Q: Which surface of the target does this nanobody cover? The target is a HEAT repeat domain-containing protein from Anaerolineaceae.

Target sequence: MNIMLKKLAGGDLRSIGNSDEIVKIILKNTGDFKHLFEGLYSADPVIRMRSADAIEKITQTRPDLLYHYKNEILDLATKTEQKEMRWHFAQIMPRLDLAEHERKHAFHIIEGYLNSQSAIVQACSLECLYDLGEKDAVLREKAIDYLQQGLESNYKAVQARSRKILSKNDVK

Starting nanobody, numbered sequentially along the chain: QVQLVESGGGLVQPGGRLRLSCAASGFTDLIFEMQWYRQSPGTERELVAAIILDSGRADYGDSVKGRFTISRDNAKTTVYLEMNSLKPEDTATYYCSARAESRDYWGRGTQVTVSS

The predicted pose of the binder on its target:
Amino acid sequence: MNIMLKKLAGGDLRSIGNSDEIVKIILKNTGDFKHLFEGLYSADPVIRMRSADAIEKITQTRPDLLYHYKNEILDLATKTEQKEMRWHFAQIMPRLDLAEHERKHAFHIIEGYLNSQSAIVQACSLECLYDLGEKDAVLREKAIDYLQQGLESNYKAVQARSRKILSKNDVK
Amino acid sequence: QVQLVESGGGLVQPGGRLRLSCAASGFTDLIFEMQWYRQSPGTERELVAAIILDSGRADYGDSVKGRFTISRDNAKTTVYLEMNSLKPEDTATYYCSARAESRDYWGRGTQVTVSS
């Protein structure tokens, strides 16, 4: 086992520090994805954050790797109070293969993230709510209402994300 | 255009100090952590220090703990590495990295040489 995989298997993501390297390693051997997922349960908040970030970057191209972790992700997203975890879950949530009831559950979870005092959490969450509404007109309408409120946010980043997403919606 | 620009490297005697800067510009992607890495020829890249921009929480590699300090400016677009008690083994190219919501970004690096 090379030193990078051994460090990943032991959950020591502090010493790696670079998600691009971990992403390349896991994409070459996807059987190691489970070790990265275990990092989400670490007692160390830095390891949790770096694990979530690597998972997010991997699942940009391989969302299928989330297939067996749907319930765990929904549970973690409900329970976490760590803002770094919340925004990564907001990015990942639309990549899950969610049934109608599960989309409504996920939507409710992410609605709670809008109360965060983090611009990144709010911006990612607004985009997540919009994406979860892709196949549900009621959810889409609620997401648009939240995005319109985002135009008046105290956070410039939230305003900018709201404009970007609303502009995309208008083209439709 | 997205840029990370390192500066402040140079030649310094053992026991000396340097301050590296990394200025981030052109980002539409939200940056949440900035990092300093270093690499000497023939070695793997080593994490030196990291800072979470929102909280200011910092983390350090064991070899630099107590000697180096990472910090951010109030605008949160620039990070610094204060390097004290420099040793010949600190000689390396130092790279700034920005961990952003969609991907990681890298600077070109700045050379630090610790020699008599």

A: It covers several helices and a loop near the N-terminus. The target offers charged side chains such as R50, D53 and K57, alongside nonpolar ones such as M49, W87 and I120. Every structure and binding effect here comes from computation, not measurement.

Q: Call the running best the template, beginning with this nanobody. What does F32→I + D104→R do to it?

A: The pair is expected to reduce affinity. In CDR1, F32 rests against target M49, D53, W87 and H88, while isoleucine keeps only W87. In CDR3, D104 hydrogen-bonds to target S19 and forms a salt bridge with K57; arginine loses both and brings a positive charge near that lysine. The binder shifts, and either substitution could be responsible.

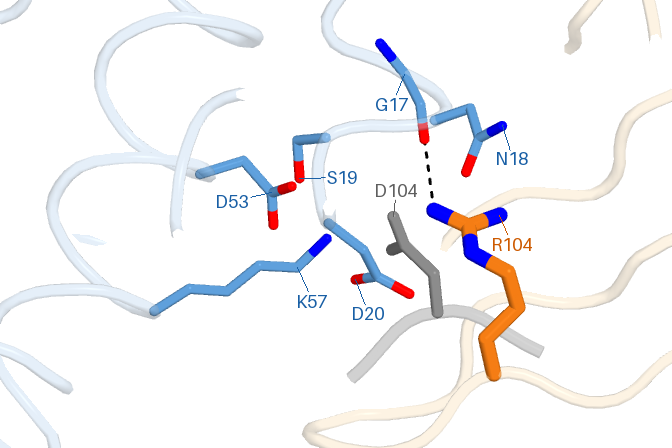
Binder D104→R near target S19, D20 and K57, with the old side chain gray, the new one orange and target residues blue. Each close-up shows one of several predicted models, with close polar atoms joined by dashes; some don't hold up in repeat predictions, and the text doesn't count them.

Q: What about Q35→Y + R57→W + D104→K?

A: A predicted loss. CDR1's Y35 preserves the hydrogen bond to the target's G17 backbone, and CDR2 position 57 trades target P45 and V46 for M49 as the binder moves. K104 finds no lasting partner. Both rounds suggest that positive charge suits 104 poorly, though neither isolates it.

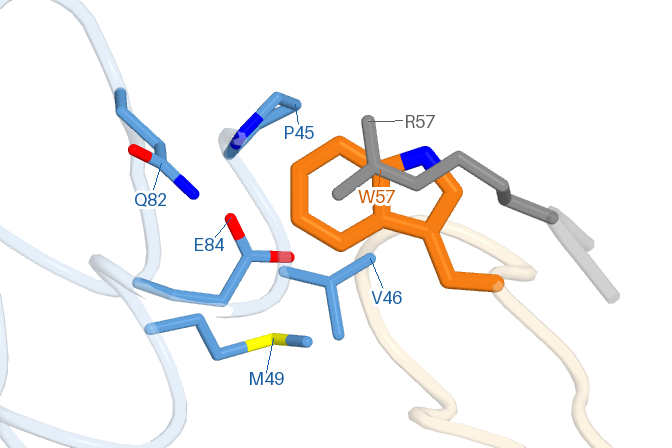
Binder R57→W with target P45, V46 and M49.

Q: And S102→G + D104→Y?

A: This is expected to enhance affinity and becomes the template. CDR3 position 102 bonds to target Q60 through its backbone, so glycine keeps that link. Y104 gives up the salt bridge but lies against target N18, D20 and K57. Removing a negative charge near target D20 and D53 may help, although glycine's contribution cannot be separated.

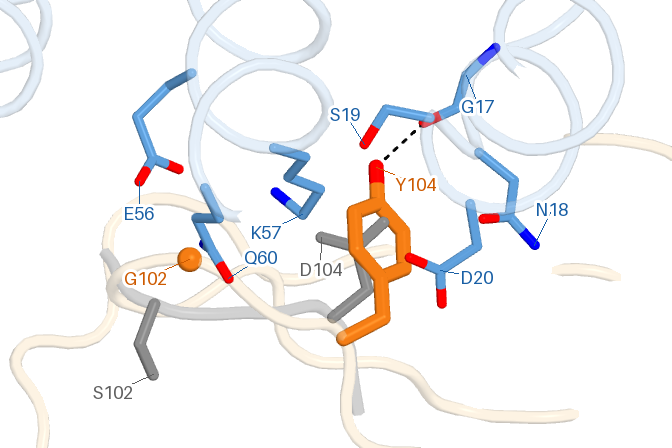
Binder D104→Y and S102→G with target N18, D20, K57 and Q60.

Q: How does F32→V + D54→N + R57→H fare?

A: It underperforms badly in silico and cannot be reliably placed on the target. In the template, F32 meets target W87, H88, Q91 and I120, while CDR2's D54 and R57 form salt bridges with target K83 and E84, respectively. Shrinking the first side chain while largely neutralizing the others plausibly removes too much support.

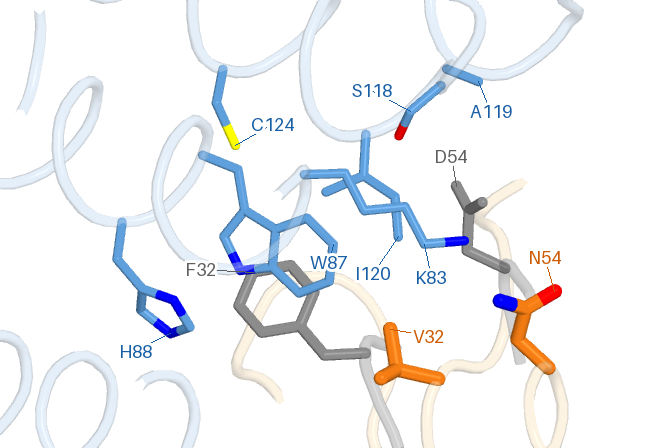
Binder F32→V and D54→N with target K83, W87, H88 and I120.

Q: What happens with D54→Y + G102→S?

A: There is a large predicted loss, leaving the binding mode uncertain. Besides pairing with target K83, D54 hydrogen-bonds to S118 and touches W87 and I120. A bulky, neutral tyrosine cannot replace that charge pair. Serine was accommodated at 102 in the starting design, so Y54 is the likelier cause.

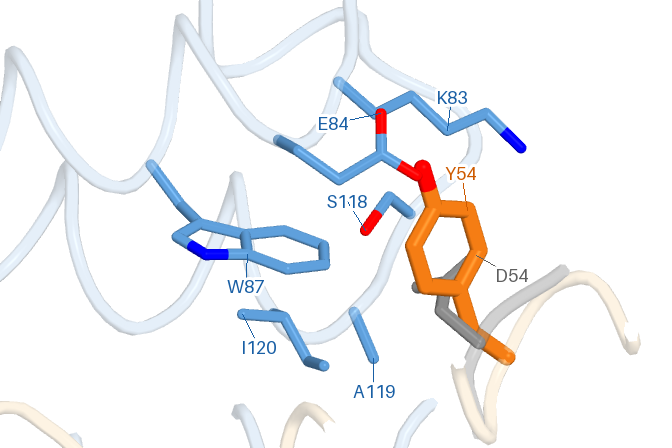
Binder D54→Y, overlaid on the template's pose, with target K83, W87 and S118.

Q: And F32→L + D59→E + G102→F?

A: These are expected to hurt severely, and no dependable complex emerges. Leucine removes the ring beside target W87 and H88. Glutamate lengthens the CDR2 acid that bridges target R14 and R50, and phenylalanine adds bulk where the binder's backbone meets target Q60. Any of these might spoil the fit.

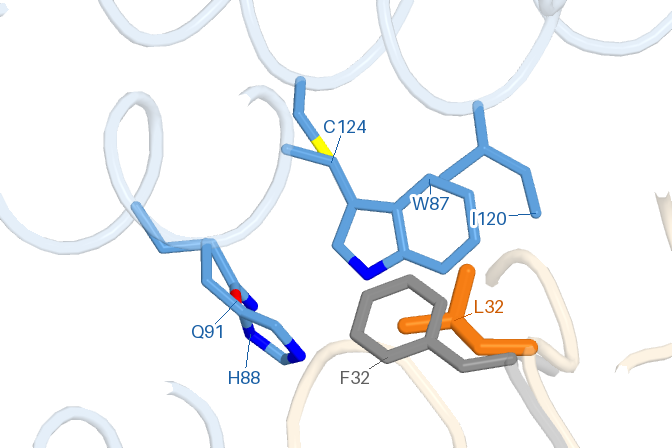
Binder F32→L, overlaid on the template's pose, with target W87, H88 and Q91.

Q: What does I52→F + D54→I give?

A: A large predicted loss, with no trustworthy placement. CDR2's I52 sits against target M49 and E84, where a ring may be too big. Isoleucine at 54 can form neither the salt bridge to target K83 nor the hydrogen bond to S118. Each replacement of D54 accompanies a steep decline, though always alongside other substitutions.

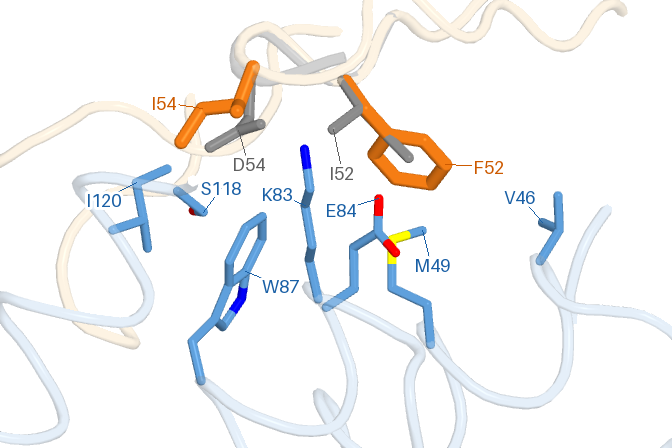
Binder I52→F and D54→I, overlaid on the template's pose, with target M49, K83, E84 and S118.

Q: How about L30→F?

A: It outperforms the template in silico and is carried forward. In CDR1, leucine reaches only target I120. Phenylalanine keeps that contact and extends to A123, A157 and R161. As the sole substitution it earns the credit, probably because its broad ring covers more helix surface, where small alanines leave room.

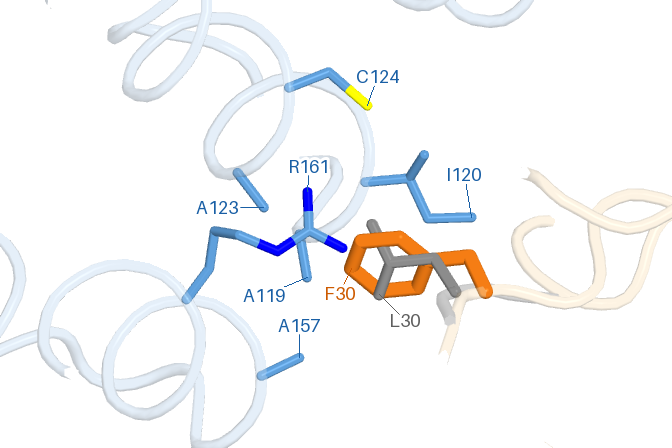
Binder L30→F with target I120, A123, A157 and R161.

Q: What comes of R99→S + R103→V in CDR3?

A: It is expected to reduce affinity sharply, and the new contacts cannot be assigned. R99 forms a salt bridge with target D53 and a hydrogen bond with S19, whereas R103 only grazes target K57. Serine lacks arginine's reach and charge, making position 99 the stronger suspect.

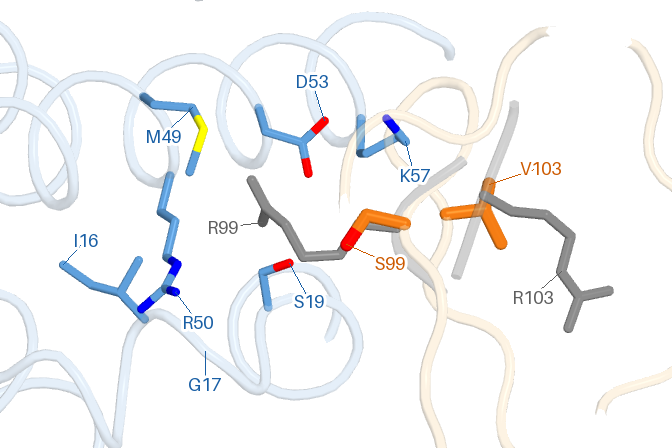
Binder R99→S and R103→V, overlaid on the template's pose, with target S19, D53 and K57.

Q: And E101→V + R103→V + Y104→E?

A: A predicted gain, so all three enter the template. E101 pairs with target R161 but also lies near the acidic E127; valine instead makes a nonpolar contact with C124. Position 103 stays peripheral. E104 loses tyrosine's hydrogen bonds and packing and sits near target D20, a like charge, which does not explain the gain.

The binder also shifts: its F27 reaches target A160, and its F32 exchanges Q91 and I120 for M49 and D53. The benefit may come from V101 or from this new seating.

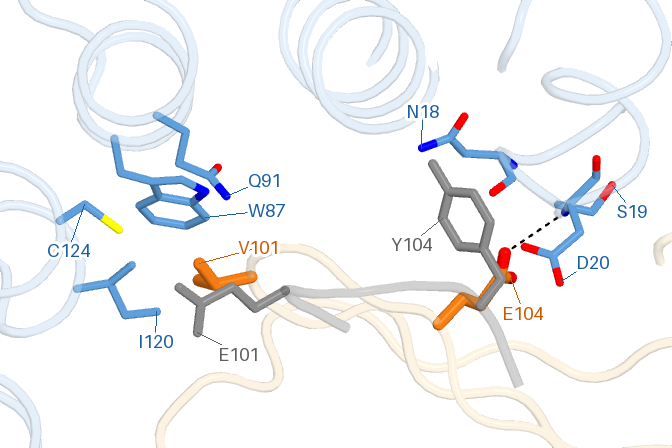
Binder Y104→E and E101→V with target S19, D20 and C124.

Q: How does F32→W + R57→Q + R99→Q compare?

A: It underperforms in silico. W32 touches the same target residues as phenylalanine. Binder Q57 stays against target V46 but loses arginine's salt bridge to D44. R99 lies along target G17, N18 and R50, while Q99 hydrogen-bonds to K57 and the N18 backbone. The backbone bond from binder A100 to target K57 also disappears, so the lost links may outweigh the new ones.

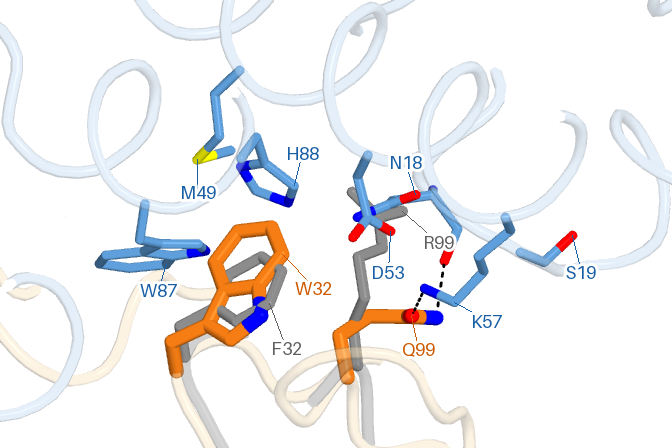
Binder F32→W and R99→Q with target N18, M49, K57 and W87.

Q: What about R99→W alone?

A: That is expected to hurt greatly, with no well-defined complex. Arginine fits between the target's G17–N18 loop and R50 despite the like charge. A rigid indole may not fit a space occupied by a long, flexible chain. That reading also agrees with the milder loss in the glutamine round and the large one in the serine round.

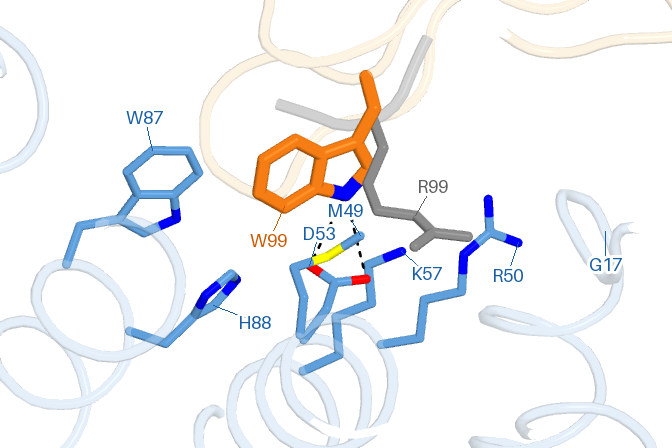
Binder R99→W with target G17, R50 and D53.

Q: And E33→Q + A100→E?

A: The predicted loss is large. In CDR1, Q33 hydrogen-bonds to target N18 and R50 but gives up glutamate's salt bridge to R50. In CDR3, E100 loses alanine's backbone bond to target K57 and hardly meets that residue. Either missing interaction could matter.

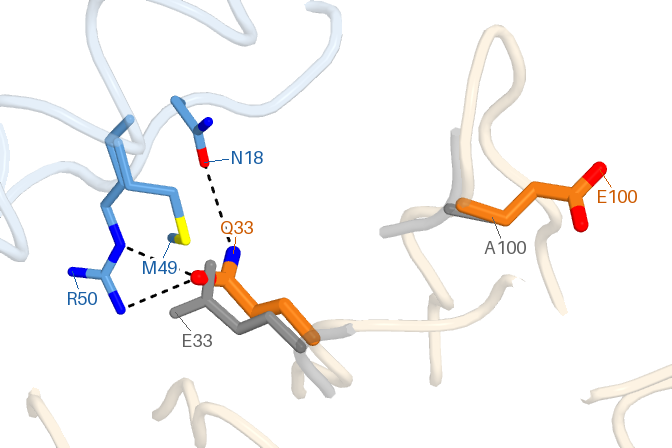
Binder E33→Q and A100→E with target N18, M49 and R50.

Q: What does E33→G + A50→Q + V103→T do?

A: It underperforms heavily in silico, and its orientation is unresolved. Glycine deletes the acid facing target R50. Binder A50, in CDR2, only skims that arginine, so glutamine might crowd it. V103 has little target contact to lose. The result is consistent with a need for E33 without proving it.

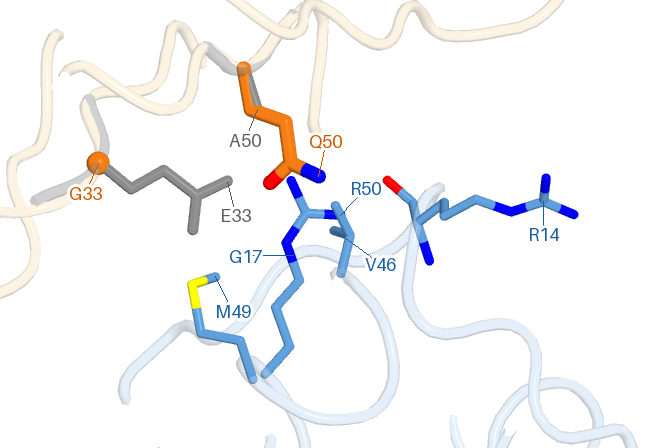
Binder E33→G and A50→Q, overlaid on the template's pose, with target R14, V46 and R50.

Q: How about F32→L + E33→D + G102→S?

A: A large predicted loss, again without a reliable structure. Aspartate keeps the charge at 33 but may be too short to pair well with target R50. Leucine removes the aromatic face against target W87 and H88. Serine can keep the backbone bond to target Q60, as it does at the start, so it seems less suspect.

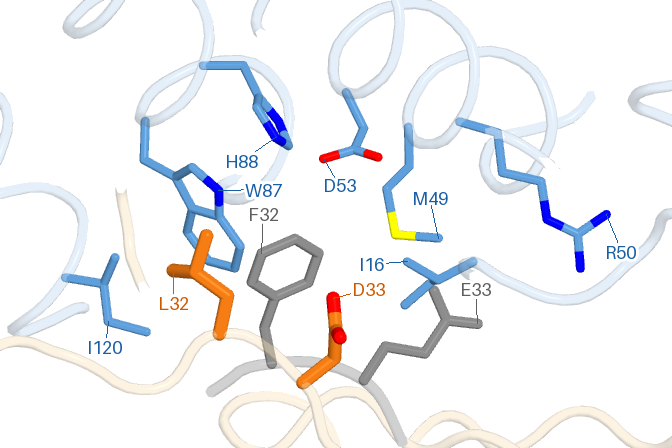
Binder F32→L and E33→D with target M49, R50, W87 and H88.

Q: And V103→I?

A: Predicted affinity is essentially unchanged, and the template keeps valine. Both side chains merely brush target K57, so the extra carbon probably has little to act on.

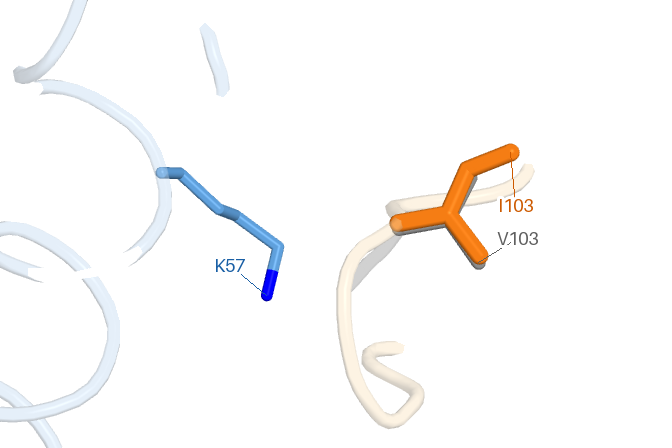
Binder V103→I with target K57.

Q: Which design is best overall?

A: The one carrying L30→F + E101→V + S102→G + R103→V + D104→E. It far outperforms the start in silico, and its interface is modelled with confidence.

Final sequence: QVQLVESGGGLVQPGGRLRLSCAASGFTDFIFEMQWYRQSPGTERELVAAIILDSGRADYGDSVKGRFTISRDNAKTTVYLEMNSLKPEDTATYYCSARAVGVEYWGRGTQVTVSS

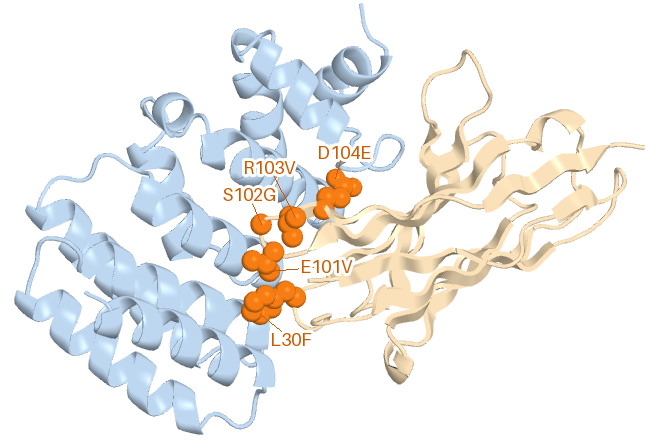
The final complex, with the target pale blue, the binder pale orange and side chains that differ from the start as orange spheres.

Q: What does this target want from a binder?

A: The predictions favor aromatic rings in CDR1: F30 against target A123, A157 and R161, and F32 against M49, D53, W87 and H88. Only F30's gain is isolated. Binder F27 and V101 extend the nonpolar coverage to target A160 and C124.

They also favor keeping binder acids opposite target bases, with E33 and D59 at R50 and D54 at K83, along with binder R57 near target D44. Position 99 appears to need a long, flexible side chain, with arginine the best of those tried. Small residues at 100 and 102 suit the backbone bonds to target K57 and Q60, while 103 is fairly tolerant.

The predictions argue against tryptophan at 99. Less certainly, because these substitutions come in groups, they disfavor aliphatic residues at 32, replacing E33 or D54, and positive charge at 104.